User: The target is a dsRBD fold-containing protein from an unclassified Mycolicibacterium.

Target sequence: MNTKASTVCVEMPTLTIDLDEYDQHSRAIVRLDWHATNLVGRGLSRLDSGREVQFSIGQKLALARALSHLVRQLFTEAARDIEALSGPRSV

Starting minibinder: MDEKKKSSTTITITLPEDDDQVDRKAQKIAKILIKKYSKKSSSSSSHISPSLRRAIIRKFRLILLIQRVADKIISLLDNDDEKK

Modelled complex:
Amino acid sequence: MNTKASTVCVEMPTLTIDLDEYDQHSRAIVRLDWHATNLVGRGLSRLDSGREVQFSIGQKLALARALSHLVRQLFTEAARDIEALSGPRSV
Amino acid sequence: MDEKKKSSTTITITLPEDDDQVDRKAQKIAKILIKKYSKKSSSSSSHISPSLRRAIIRKFRLILLIQRVADKIISLLDNDDEKK
Repeated sequence: MNTKASTVCVEMPTLTIDLDEYDQHSRAIVRLDWHATNLVGRGLSRLDSGREVQFSIGQKLALARALSHLVRQLFTEAARDIEALSGPRSV
Repeated sequence: MDEKKKSSTTITITLPEDDDQVDRKAQKIAKILIKKYSKKSSSSSSHISPSLRRAIIRKFRLILLIQRVADKIISLLDNDDEKK
């Protein structure tokens, strides 16, 4: 039986970063794709202060918040895995 | 009044899995945390999950790689701004 091997792409983890600008805020969306792992981090930075915030600062802050959100989700998943190593949750 | 998108930028970055420095740090962090929390449970099942141990290490690798990439992405934004 000749079974064609599936197209197995050995994919490295990929971050896709979307930076969107609006009149009043900057938005960053960061997607992490790795095998079955699909996580999204989101961040906003408002430009509603009495001083006009430089564009690059707003983008950087929104991005930092999106990355922090993504990292927090990874830490939460790692913590769950560590609990699974330690045995039953309801001791 | 609608807030319309004024501009959009998409950046795609592949995180290098073969970074020895990141691997060493991720293994160290994972080892410390697994030892700390597994020992408290005194569960006899902790030694049967090498695949789960690898998954934990992989998640810390991703965390460390994301941190490094954040610096690179910020640098790219600065360059693009100056070019405009």

Every structure and outcome here is a computed prediction, not a measurement.

Which way does predicted affinity move with the binder changes S7G and T9I?

Expert: Downward, in the prediction, so the starting design stays. Binder S7, in the first strand, hydrogen-bonds to target E21, and glycine loses those bonds, while I9 keeps the backbone bond to target L19. Glycine's flexibility may loosen the strand pairing, though neither change is tested alone.

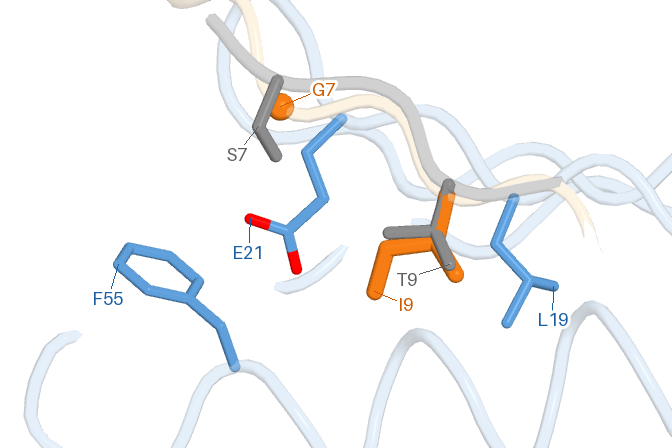
S7G and T9I near target L19, E21 and F55, with old side chains gray, new ones orange and target residues blue. Dashes in these pictures mark polar contacts in a single prediction; the text follows the consensus of the predictions, so the two can differ.

User: Would a mutant with T10R, I11M, I56L and A70L be predicted to bind better than the starting design?

Expert: Most likely, yes, and it becomes the best design so far. In the binder's strand, R10 turns a hydrogen bond with target D18 into a salt bridge, and M11 adds packing against target I17. In its second helix, L56 trades target D81 and L85 for A78, while L70 reaches target A64, L67 and S68, where alanine hardly makes contact. Charge pairing and fuller hydrophobic packing could both contribute.

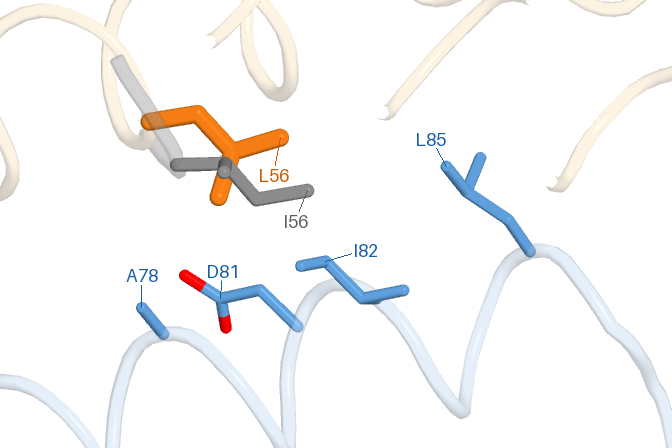
I56L beside target A78, D81, I82 and L85.

User: Are L15Q and V69I likely to hurt the interaction?

Expert: Yes, predicted binding falls sharply. Binder L15, just past the strand, rests against target P13 and L15, and glutamine keeps only P13. Binder I69 gains contact with target L67, so the polar side chain at a hydrophobic spot is the likelier cause.

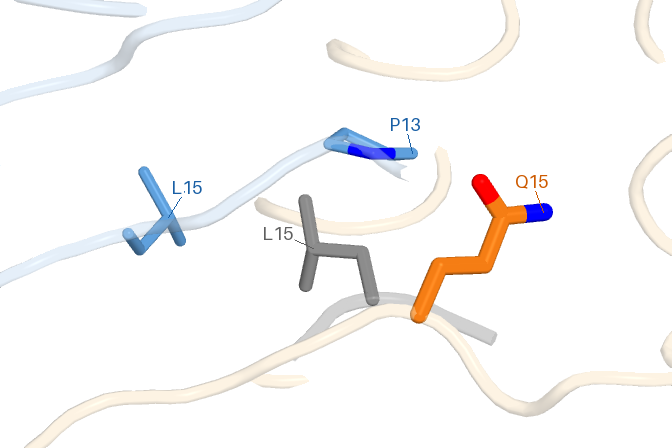
L15Q beside target P13 and L15.

User: Do K6H and T12V improve modelled binding?

Expert: No, they are predicted to be roughly neutral and are not kept. Binder H6 preserves the backbone bond to target E21 and adds a hydrogen bond to target D23, without evident benefit. Binder position 12 only grazes the target either way.

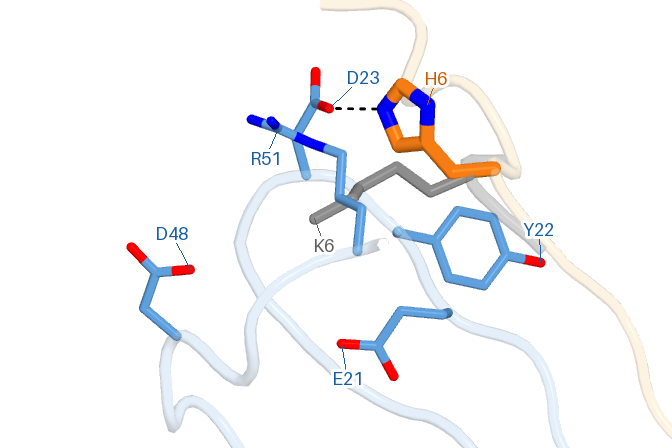
K6H among target E21, Y22, D23 and R51.

User: Can K59L and D80F be regarded as beneficial?

Expert: No, they are computed to be very detrimental. The binder's second helix loses the salt bridges from K59 to target D81 and from D80 to target K60. Leucine still lies against the target helix, but phenylalanine finds no stable partner, suggesting that charge matters at one or both sites.

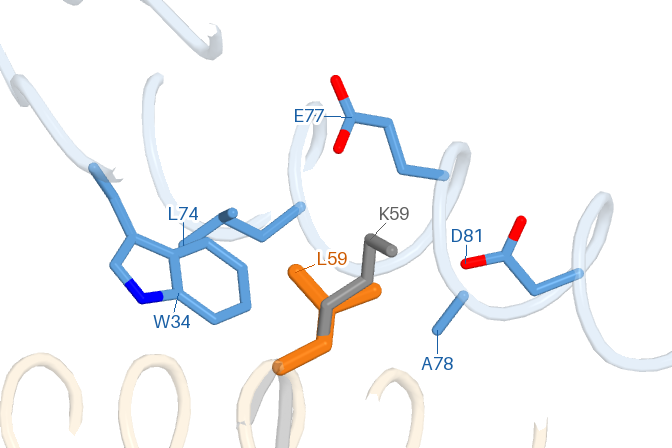
K59L near target W34, L74, E77, A78 and D81.

User: Where does computed affinity go with A55I, K59R, L70I and L77I?

Expert: It is predicted to stay put, so the best design so far stands. Binder R59 keeps the bridge to target D81 and adds one to E77. Binder I70 and I77 retain part of the leucines' packing, and I55 scarcely reaches the target. Preserving charge and hydrophobic character may be why the set is tolerated.

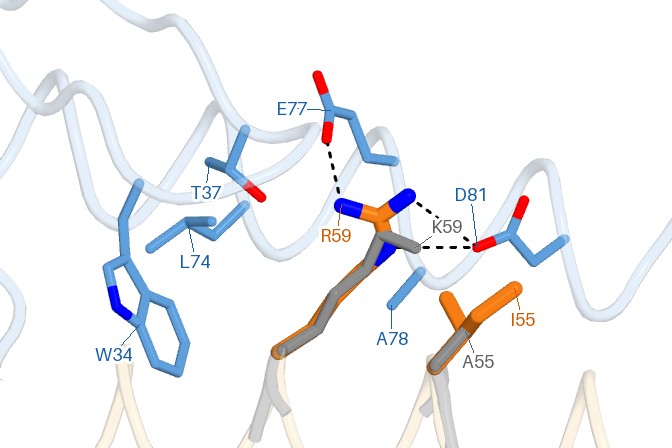
K59R and A55I near target W34, E77, A78 and D81.

User: If built, would the I13N and L77M mutant beat the best design so far?

Expert: Probably not; it is expected to fall short. Binder N13 keeps its backbone bond to target L15 but loses packing against target I17, and binder M77 loses target I57. A polar asparagine may suit this hydrophobic stretch of strand poorly.

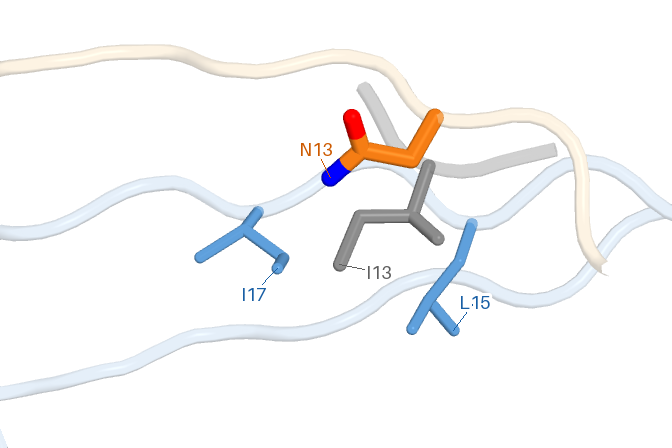
I13N beside target L15 and I17.

User: Is the interaction likely to suffer with E3L, K5I, I13V and L56I?

Expert: No, it is predicted to stay about the same, and the changes are dropped. Binder positions 3 and 5 give up a hydrogen bond to target H25 and a salt bridge to target D20, while I56 exchanges target A78 for D81 and L85. Binder V13 loses target I17 just as asparagine does, so that contact alone seems not to explain the previous result.

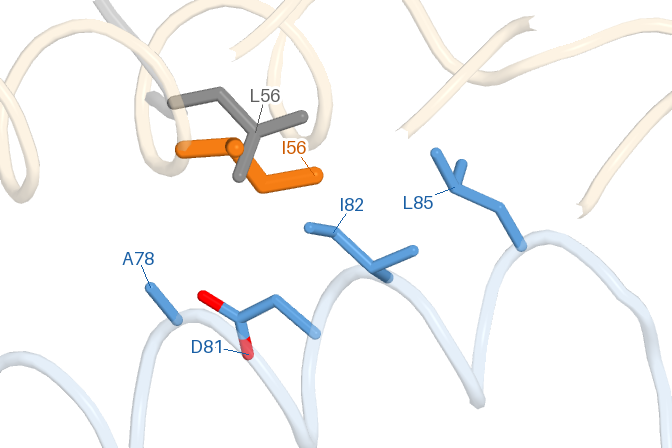
L56I beside target A78, D81, I82 and L85.

User: Is binding expected to improve with S8I, I13Y, L52Y and R58M?

Expert: No, modelled binding is much worse. Binder I8 cannot make serine's hydrogen bond to target D20, Y13 loses target I17, and M58 loses target H35. Binder Y52 gains hydrogen bonds to the backbone of target D81 and I82. A disturbed strand may outweigh that gain, but the causes cannot be separated.

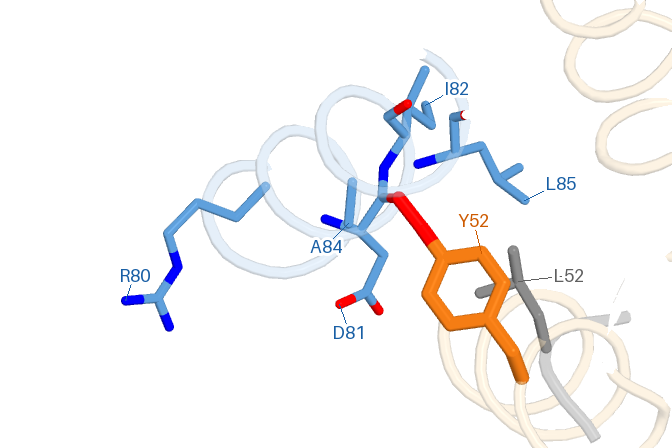
L52Y near target D81, I82, A84 and L85.

User: Do I13L, I63R, L70I and D80V benefit modelled engagement of the target?

Expert: No, the predicted cost is large. Binder I63 sits against target L74 and F75, and arginine brings a charge beside target V71 and F75, probably a poor match for that nonpolar surface. Binder V80 also forfeits the bridge to target K60, while the changes at 13 and 70 each shed some packing.

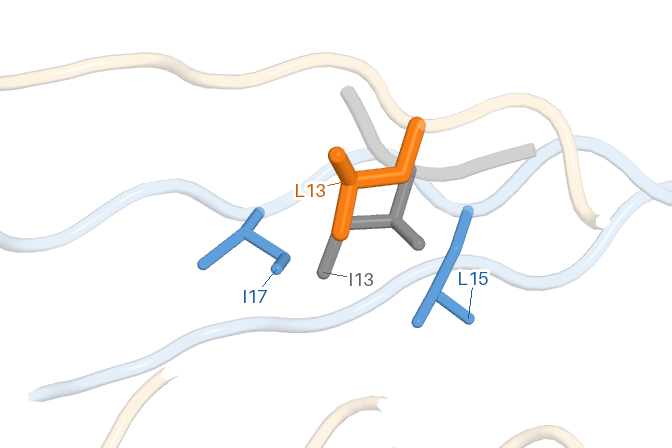
I13L beside target L15 and I17.

User: In which direction do K6F, L15Y, L52F and K59M move computed affinity?

Expert: Steeply downward in the prediction, which cannot place this binder reliably, so its new contacts are unknown. Methionine cannot form binder K59's bridge to target D81, and tyrosine may fit poorly against target P13 and L15, but both explanations are tentative.

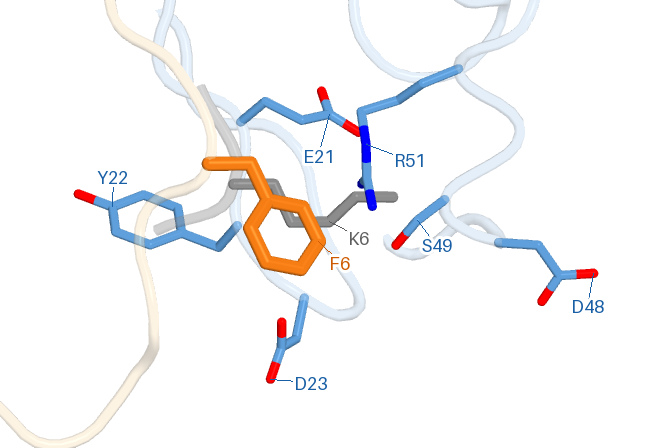
K6F with target E21, Y22, D23 and R51.

User: Would a mutant carrying L15I and E17Q outdo the best design so far?

Expert: Probably not; it is predicted to fall far short. Both binder loop residues still touch target P13, and I15 still meets target L15. The contacts do not explain the drop.

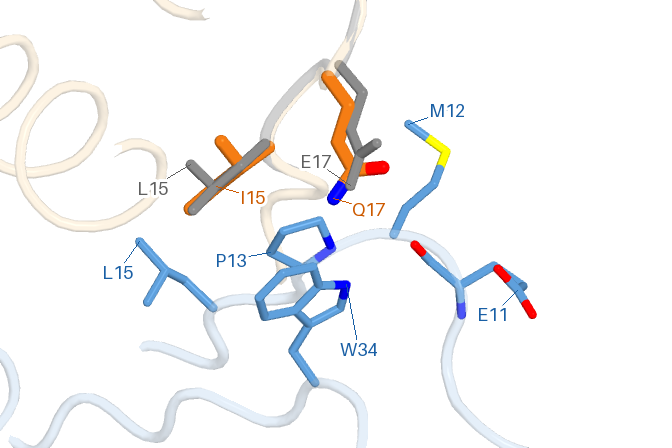
L15I and E17Q near target P13, L15 and W34.

User: Are T14P and D81R expected to harm binding?

Expert: No, they are predicted to help, and this mutant becomes the best design so far. At the strand's end, binder P14 only brushes target M12, which threonine lies against. Binder position 81 has no lasting contact before or after. A hydrogen bond appears between binder E17 and target W34, so proline may be shaping the adjoining loop, though neither change is isolated.

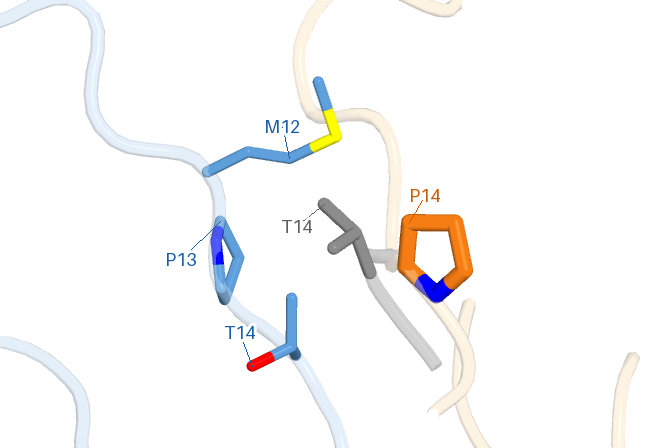
T14P beside target M12, P13 and T14.

User: Do S8D and L52M strengthen modelled binding?

Expert: No, they weaken it in the prediction. Binder D8 replaces a hydrogen bond to target D20 with a nearby like charge, and binder K5 loses its bridge to D20 too. Repulsion is a plausible cause, although binder M52 also loses target D81.

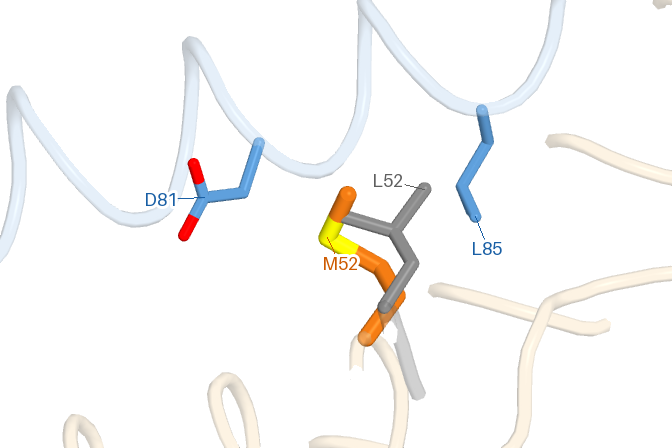
L52M beside target D81 and L85.

User: Can K6R and P16E be counted as helpful?

Expert: No, their computed effect is negligible, and they are not kept. Binder R6 adds contact with target R51, and E16 settles against target M12, but binder E17 loses its hydrogen bond to target W34. These shifts may offset each other.

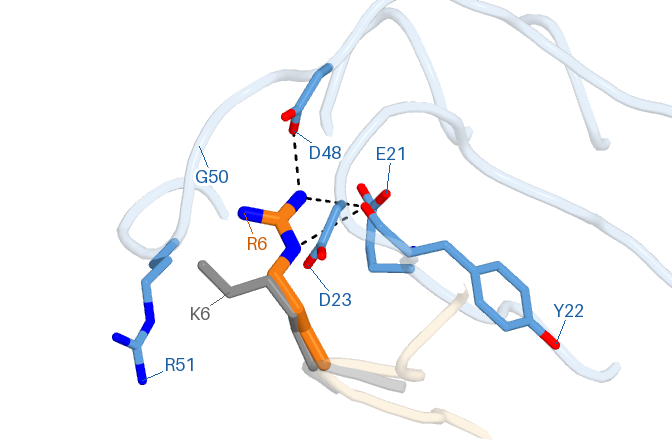
K6R among target E21, Y22, D23 and R51.

User: How is affinity expected to shift with A55N and L56I?

Expert: Predicted affinity holds level, so neither is carried forward. Binder position 55 has no consistent target partner with either side chain. Binder I56 trades target A78 for L85, apparently an even exchange along the same helix.

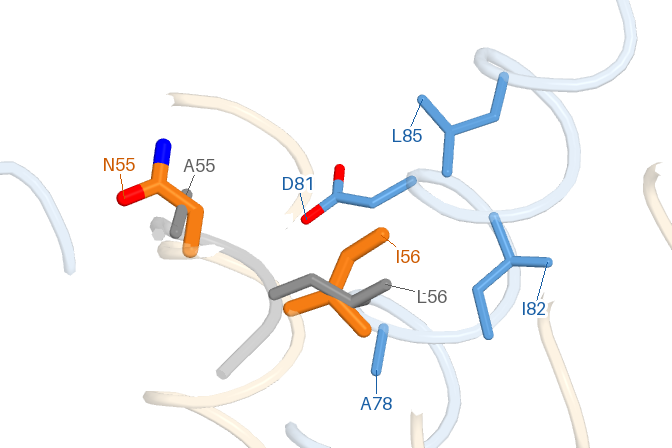
L56I and A55N with target A78, D81, I82 and L85.

User: Assuming the I13V and L56I mutant were built, would it beat the best design so far?

Expert: Probably not; they are expected to be even. Binder V13 keeps the backbone bond to target L15 while losing target I17, and I56 again shifts toward target L85. Both sites seem to accept these similar aliphatic side chains.

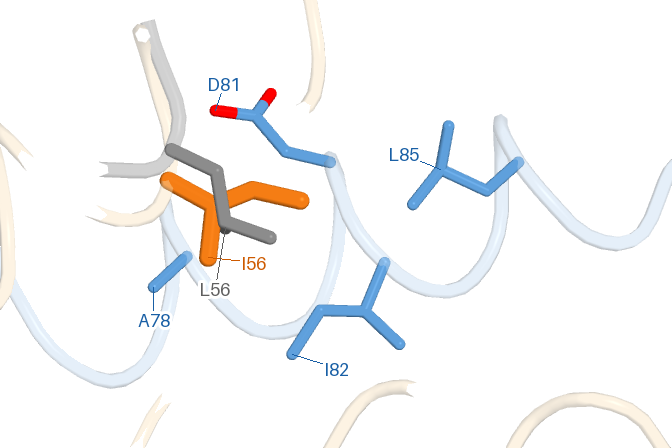
L56I near target A78, D81, I82 and L85.

User: Which design is best overall, and what does this target want from a binder?

Expert: The best carries T10R, I11M, T14P, I56L, A70L and D81R. Its interface is confidently modelled, and it is predicted to bind better than the start.

Final sequence: MDEKKKSSTRMTIPLPEDDDQVDRKAQKIAKILIKKYSKKSSSSSSHISPSLRRALIRKFRLILLIQRVLDKIISLLDNDREKK

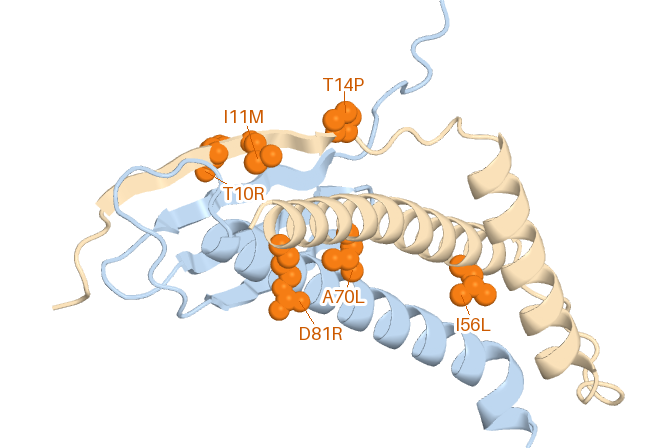
The final complex, with the target pale blue, the binder pale orange and side chains that differ from the start as orange spheres.

The predictions favor a binder strand and adjoining loop that pair with the target backbone from P13 to E21. On the binder, they favor serine at 8 facing target D20, an aliphatic residue such as isoleucine or valine at 13, and leucine at 15 against target P13 and L15. Binder R10 opposite target D18, M11 against target I17, and P14 all belong to improving combinations.

Along the target helix, they favor hydrophobic binder side chains at 56, 63, 70 and 77, together with a positive charge at 59 for target D81 and a negative one at 80 for target K60. Binder positions 6 and 55 appear more forgiving.

They disfavor replacing those charges with nonpolar residues, substituting binder L15, or placing glycine at 7, aspartate or isoleucine at 8, asparagine or tyrosine at 13, or arginine at 63. Every mutant combines changes, so each single-position preference remains an inference.